# Side-chain substitutions in a minibinder against a DUF4871 protein

The target was a DUF4871 domain-containing protein from Micromonospora, and the sequence used may represent a single domain. Its binding site lay across several β-strands and the adjoining loops, with a helix to one side.

Target sequence: MPSSPAASPPVPAFQQSLPGSARRECVAVPGDATLVRSGDFIAGDFVEYRRQWHPDLGPDLGKLFWLPARPQLNAALTVTATSGGRTETYSAGSLATNDAGQAMYPSGIPLPAAGTWKLVAQAGDGWGCFELTLL

Starting minibinder, 78 residues: LRERKEFRFRYRDNRGRRHRIRIVFFGDRLILSVDGDTAIARNVDFRRQFFFIAFRGFDFDIFYLPRTGQLFVRVRDQ

In silico complex, binder last:
Amino acid sequence: MPSSPAASPPVPAFQQSLPGSARRECVAVPGDATLVRSGDFIAGDFVEYRRQWHPDLGPDLGKLFWLPARPQLNAALTVTATSGGRTETYSAGSLATNDAGQAMYPSGIPLPAAGTWKLVAQAGDGWGCFELTLL
Amino acid sequence: LRERKEFRFRYRDNRGRRHRIRIVFFGDRLILSVDGDTAIARNVDFRRQFFFIAFRGFDFDIFYLPRTGQLFVRVRDQ
């Protein structure tokens, strides 16, 4: 039975059958995309993120949220961002919930420089990879 | 002139006790009620920051998504 908050995809059957290598492919974030799905996550708001972003953001800024297809109550989200050999790790913590019972990870991801960043989201056995270009 | 929005949650603490949580957004204020006890935060900007309240033995991380009008909360026992 798919779980379907308004912005979340159904839980796809592919988690039962996909090879691990397919789960490691990153999805490019188009310049005008609000929400992007990769693997076990829908992430956003990328339009708002790009509007806010600059290289001197504070640690609680650079907001992205992550909608897990299979929320796991005790799983904390980690986001690993890589660009040009540079790696940044962001701990987003535990799930937040709304009044409709939907769950997501809020996060501050203050990427420190322009460029193309691979963002790997991991929580429990959930995984997604996003390629975000900042100008 | 902002529309008043109200969000209601239930939270089960680490001892299994149930709590009724209300969060009201009105203007630049967030009003947090826990089992009828109330705290008020002013100058709230849900678009750009996490908002943190420690109240009644709980920590609240509050996130408002302007595009969807949704408010998410993470509640933890202190």

Each variant was made from the best design so far, called the template, and compared with it. All structures and binding effects described here were computed, and only experiments could confirm them.

## The hydrophobic center and its borders

In the starting template, binder loop residue Gln49 only grazed target Lys63. The substitution Q49F left the ranking about the same, and the template was kept. No reliable pose emerged to show what the ring did.

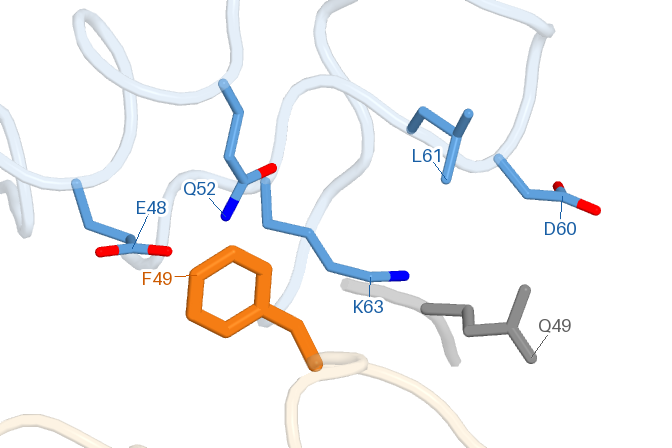
Q49F is laid onto the template's pose, with the old side chain gray, the new one orange, and target residues including Gln52, Asp60 and Lys63 blue. Here and below, any dashes link polar atoms that lie close in one sampled model; the text follows the consensus of the predictions, so the two can differ.

F72T replaced a binder strand residue whose ring lay against target Ala96, Thr97, Asn98, Gln102 and Met104. The variant was predicted to bind worse. Its placement was uncertain, but threonine was probably too small to cover the same surface.

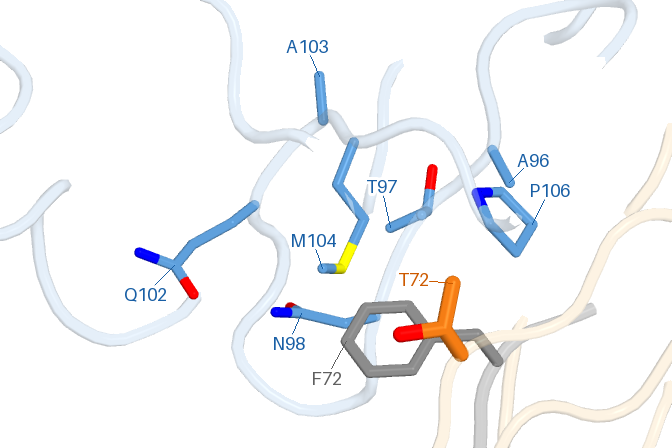
F72T is shown with target Ala96, Thr97, Asn98, Gln102 and Met104.

Phe7, on the binder's first strand, made marginal contact with target Asp99. With F7R, predicted binding was essentially unchanged. Arginine can pair with aspartate, but there was no dependable pose to support such a pairing.

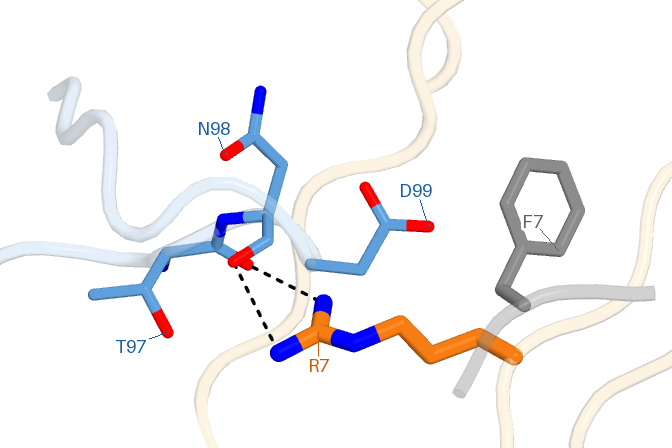
F7R appears beside target Thr97, Asn98 and Asp99.

F7K put a different cation in place of the same ring near target Asp99. The predicted effect was negative. Positive charge alone was apparently no advantage here, although the unresolved pose left the difference from arginine unexplained.

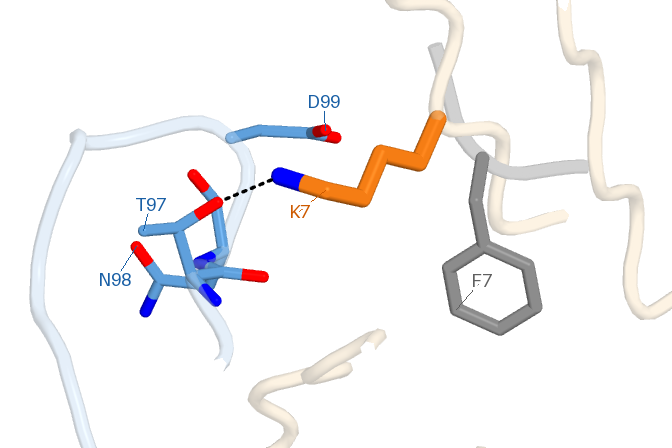
F7K is drawn with target Thr97, Asn98 and Asp99.

Binder Phe50 sat in a strand and rested on target Lys63, Ser107 and Gly108. The F50P variant ranked worse and could not be placed with confidence. Proline lacks an amide hydrogen and restricts the backbone, so it may have distorted the strand.

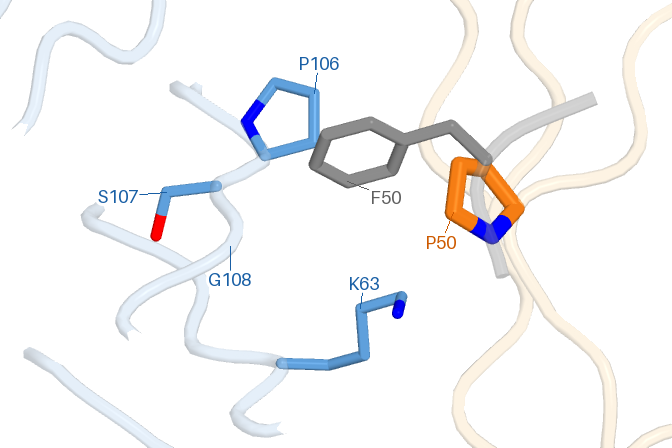
F50P is shown with target Lys63, Pro106, Ser107 and Gly108.

Q49Y introduced tyrosine where the binder's glutamine had brushed target Lys63. This substitution was predicted to impair binding. Since phenylalanine had been tolerated, the added hydroxyl may have been hard to accommodate, but the structure was too uncertain to tell.

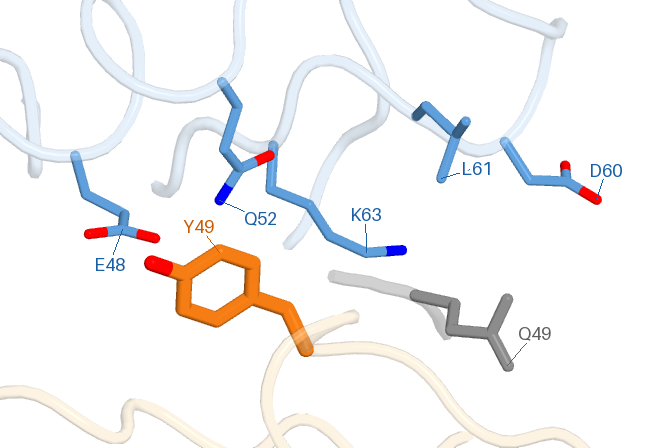
Q49Y is overlaid on the template's pose near target Gln52, Asp60 and Lys63.

R67Q removed the charge of binder Arg67, a loop residue that formed a salt bridge with target Asp45. The variant ranked about level with the template and was not adopted. Its contacts were unresolved, but the bridge may have contributed little, as is common when water competes for charged groups.

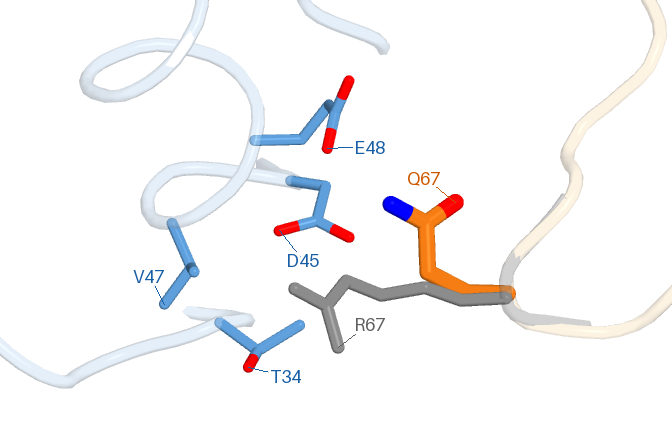
R67Q is laid onto the template's pose beside target Thr34, Asp45, Val47 and Glu48.

## The paired strands and their surroundings

F72R exchanged the binder ring that covered target Ala96 and Met104 for a long, charged side chain. The result was expected to be a weaker binder. No trustworthy pose was obtained, though burying a charge against this partly nonpolar patch would probably be costly.

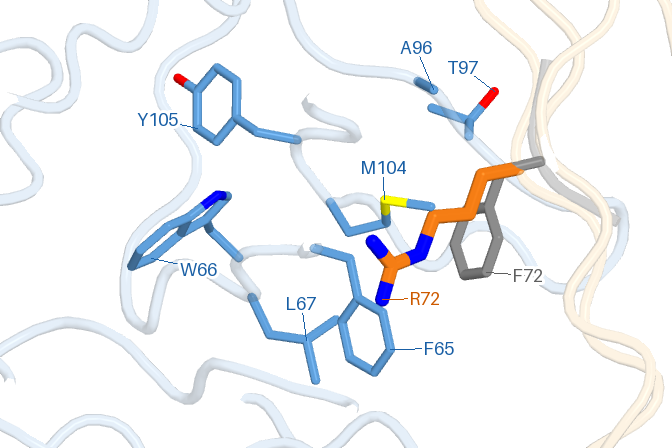
F72R is overlaid on the template's pose near target Phe65, Leu67, Ala96 and Met104.

F72L offered the same target patch an aliphatic side chain in place of the ring. It ranked worse, with no settled binding mode. Hydrophobicity alone seemed insufficient, perhaps because branched leucine could not reproduce a broad, flat face.

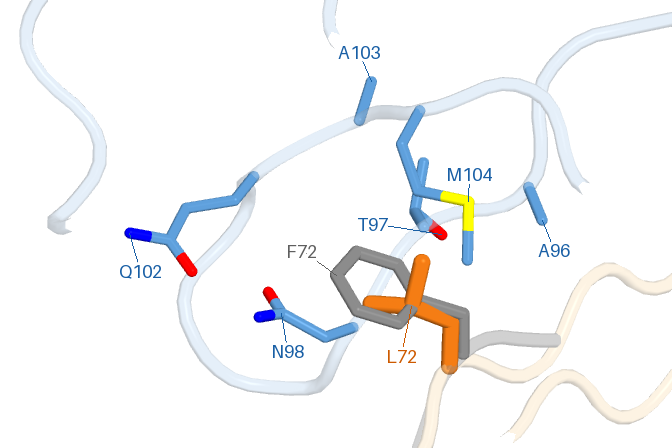
F72L is laid onto the template's pose with target Ala96, Asn98 and Met104.

With F72H, a smaller, more polar aromatic ring replaced the one lying against target Ala96 and Met104. The predicted effect was negative, and the new contacts could not be assigned. Taken together, threonine, arginine, leucine and histidine suggested that this position needed phenylalanine's combination of size, flatness and nonpolar character.

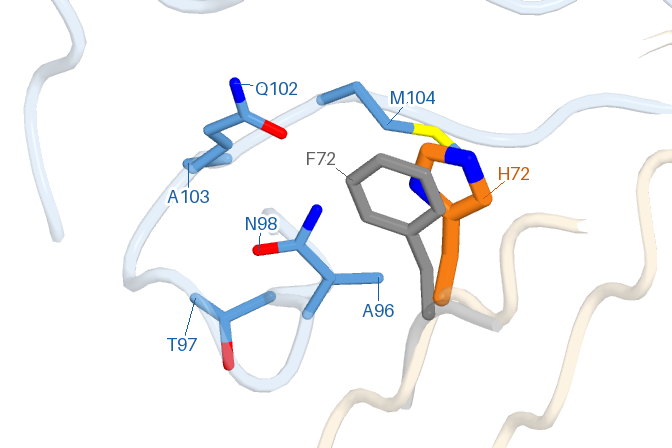
F72H is superimposed on the template's pose near target Ala96, Gln102 and Met104.

Farther along that binder strand, Arg74 hydrogen-bonded to the backbone of target Ala92 and Ser94 and leaned on Ser94 and Ala96. R74Q was predicted to impair binding. Although the pose was unreliable, glutamine plausibly lacked the reach and donor groups with which arginine engages backbone carbonyls.

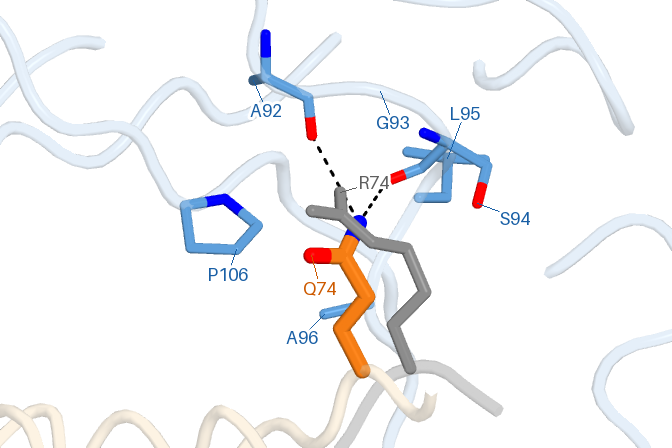
R74Q is shown along the target segment from Ala92 to Ala96.

E6Y altered a residue on the binder's first strand that scarcely reached target Asp99. The predicted effect was neutral, so the starting design remained the template. No clear pose was found, but the outcome was consistent with a peripheral position.

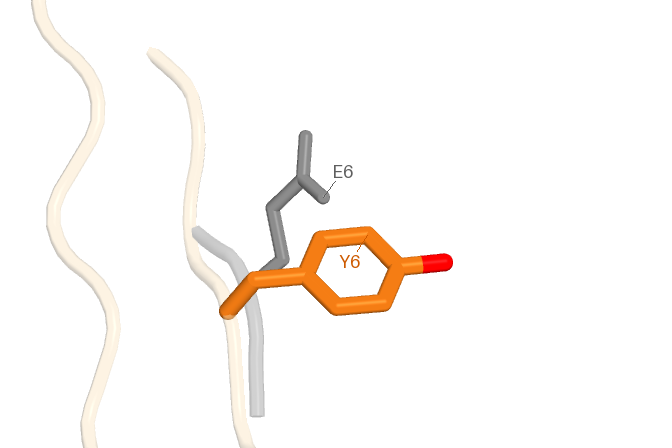
E6Y is shown with no target residue close enough to be drawn.

Binder Val73 formed a backbone-to-backbone hydrogen bond with target Thr97, and V73L enlarged its side chain by one carbon. This variant ranked far better and became the template. Leu73 made the same hydrogen bond, so the contacts did not explain the gain. Leucine may have improved packing within the binder and steadied the strand that met the target.

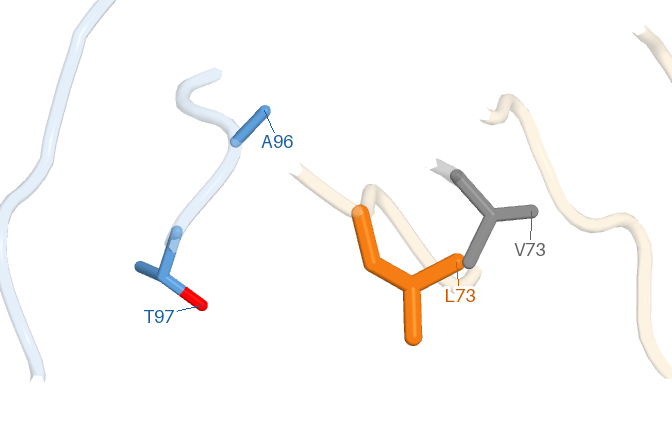
V73L appears beside target Ala96 and Thr97.

In the new template, F9L replaced a ring on the binder's first strand that lay against target Asn98 and Asp99. The variant was predicted to bind far worse and had no well-defined pose. Aromatic faces can stack against polar groups and peptide bonds, and leucine probably fitted this stretch less well.

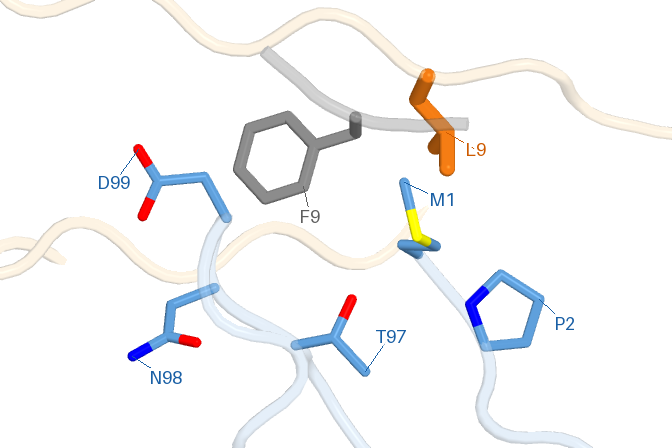
F9L is drawn with target residues including Thr97, Asn98 and Asp99.

## The surface around target Lys63 and Phe65

Binder Phe50 now rested only on target Lys63. F50Q was predicted to improve binding and was carried forward with Leu73. Gln50 stayed against Lys63 and added a hydrogen bond to it, suggesting that an amide suited the lysine while, unlike proline, preserving a normal strand backbone.

The pose also shifted, which may have contributed. Binder Phe63 reached target Met104, and binder Arg67 reached target Thr34 and Val47. Meanwhile, binder Gln70 lost its hydrogen bond to target Gln102, and binder Arg74 lost its bond to target Ala92 and its packing against Ser94.

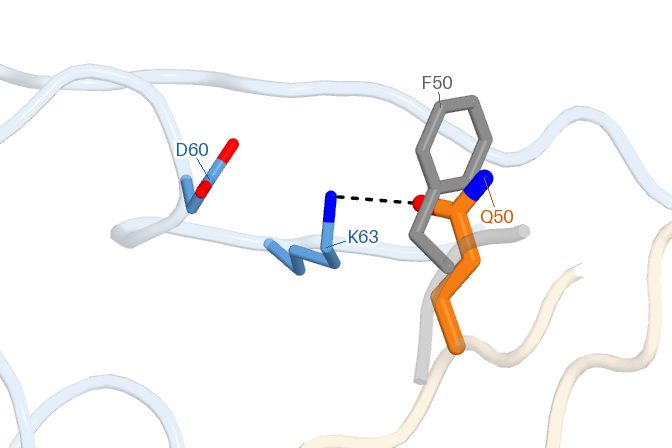
F50Q is shown with target Asp60 and Lys63.

L65Y enlarged a binder strand residue that sat against target Phe65. The predicted effect was strongly negative. Tyr65 touched both Phe65 and Met104 of the target, and binder Gln70 regained its bond to target Gln102. However, binder Phe63 lost contact with target Met104, as did binder Arg67 with target Thr34 and Val47. The bulkier ring may have made its new contact by displacing its neighbors.

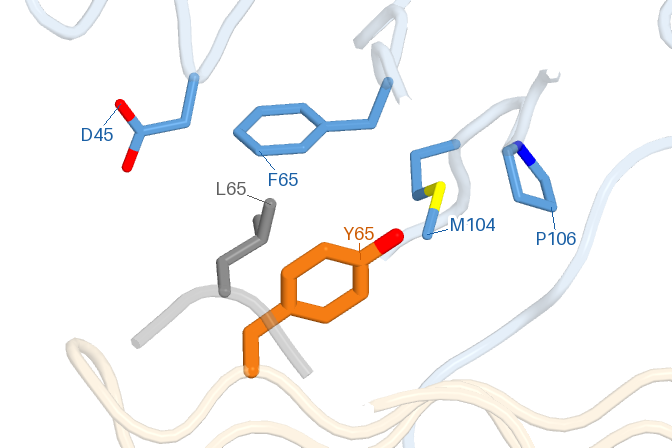
L65Y appears with target Asp45, Phe65, Met104 and Pro106.

In this template, binder Gln49 skimmed target Asp45, Glu48, Gln52, Lys63 and Phe65. The Q49L variant was expected to be a much weaker binder. Leu49 lay against target Asp60, Lys63 and Ser107 and formed a backbone hydrogen bond with Asp60, while binder Gln70 again bonded to target Gln102. Yet binder Gln50 lost its hydrogen bond to target Lys63, and binder Phe63 and Arg67 parted from target Met104 and Thr34, respectively. Leucine seemed to draw the loop toward a different patch at the expense of more useful contacts.

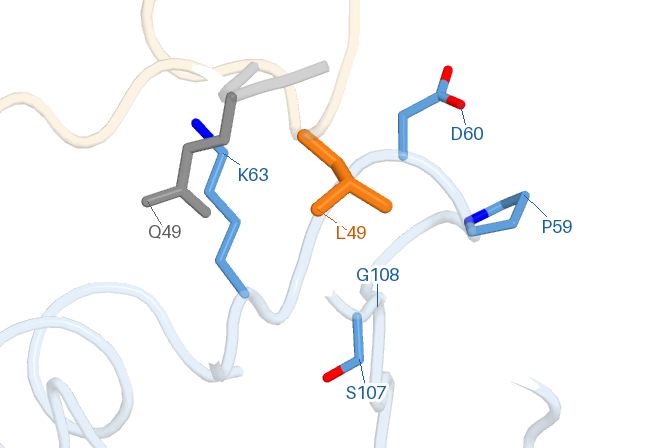
Q49L is shown with the old binder laid onto the new pose, near target Asp60, Lys63 and Ser107.

## The sheet behind the interface

F25L changed a residue on the binder's second strand that had no consistent contact with the target. The variant ranked better and became the template. Leu25 made no steady contact either, but binder Phe63 gained packing against target Phe65, and binder Arg74 settled back onto target Ser94. Binder Gln70 lost a hydrogen bond to target Asn98. The benefit was presumably indirect, perhaps through an adjustment of the binder's fold.

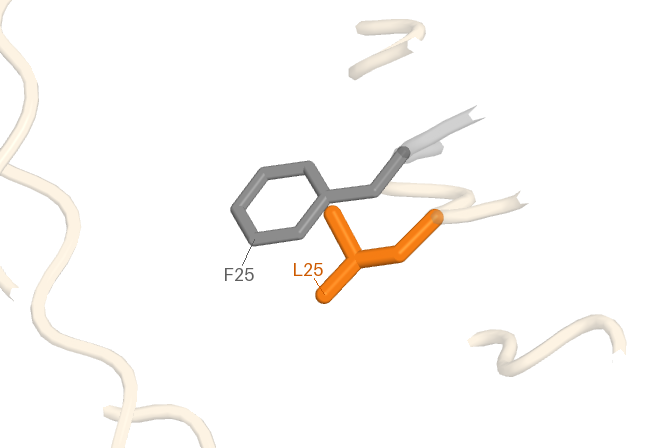
F25L is shown without target residues, as none lay close enough to be drawn.

## The interface as a whole

The best design overall carried F25L/F50Q/V73L. It ranked far better than the starting design, and its interface was predicted with confidence.

Final sequence: LRERKEFRFRYRDNRGRRHRIRIVLFGDRLILSVDGDTAIARNVDFRRQQFFIAFRGFDFDIFYLPRTGQLFLRVRDQ

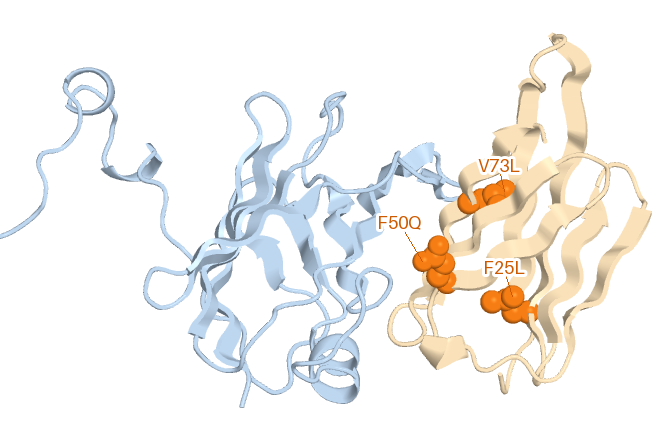
The final complex shows the target in pale blue and the binder in pale orange, with the side chains changed by F25L/F50Q/V73L as orange spheres.

The predictions favored a binder strand that paired with target Thr97 through the backbone of position 73, where leucine outranked valine. Beside it, binder Phe72 spread over target Leu67, Ala96, Thr97, Asn98 and Met104, while the long side chain of binder Arg74 reached the backbone of target Ser94. Binder Phe9 supplied an aromatic face for target Asn98 and Asp99. Binder Leu65 and Phe63, the latter never varied, covered the nonpolar surface around target Phe65.

Near target Lys63, the predictions favored a hydrogen-bonding glutamine at binder position 50, and nothing tried at position 49 improved on glutamine. Away from the contact surface, they preferred leucine to phenylalanine at position 25. Binder Arg67 ended with salt bridges to target Asp45 and Glu48, although its charge had seemed dispensable in the starting design.

The binder changes to avoid, on these predictions, were loss of Phe9, Phe72 or Arg74, proline at position 50, tyrosine at 65, lysine at 7, and leucine or tyrosine at 49. Added contacts at one residue did not ensure better predicted binding when neighboring residues lost theirs.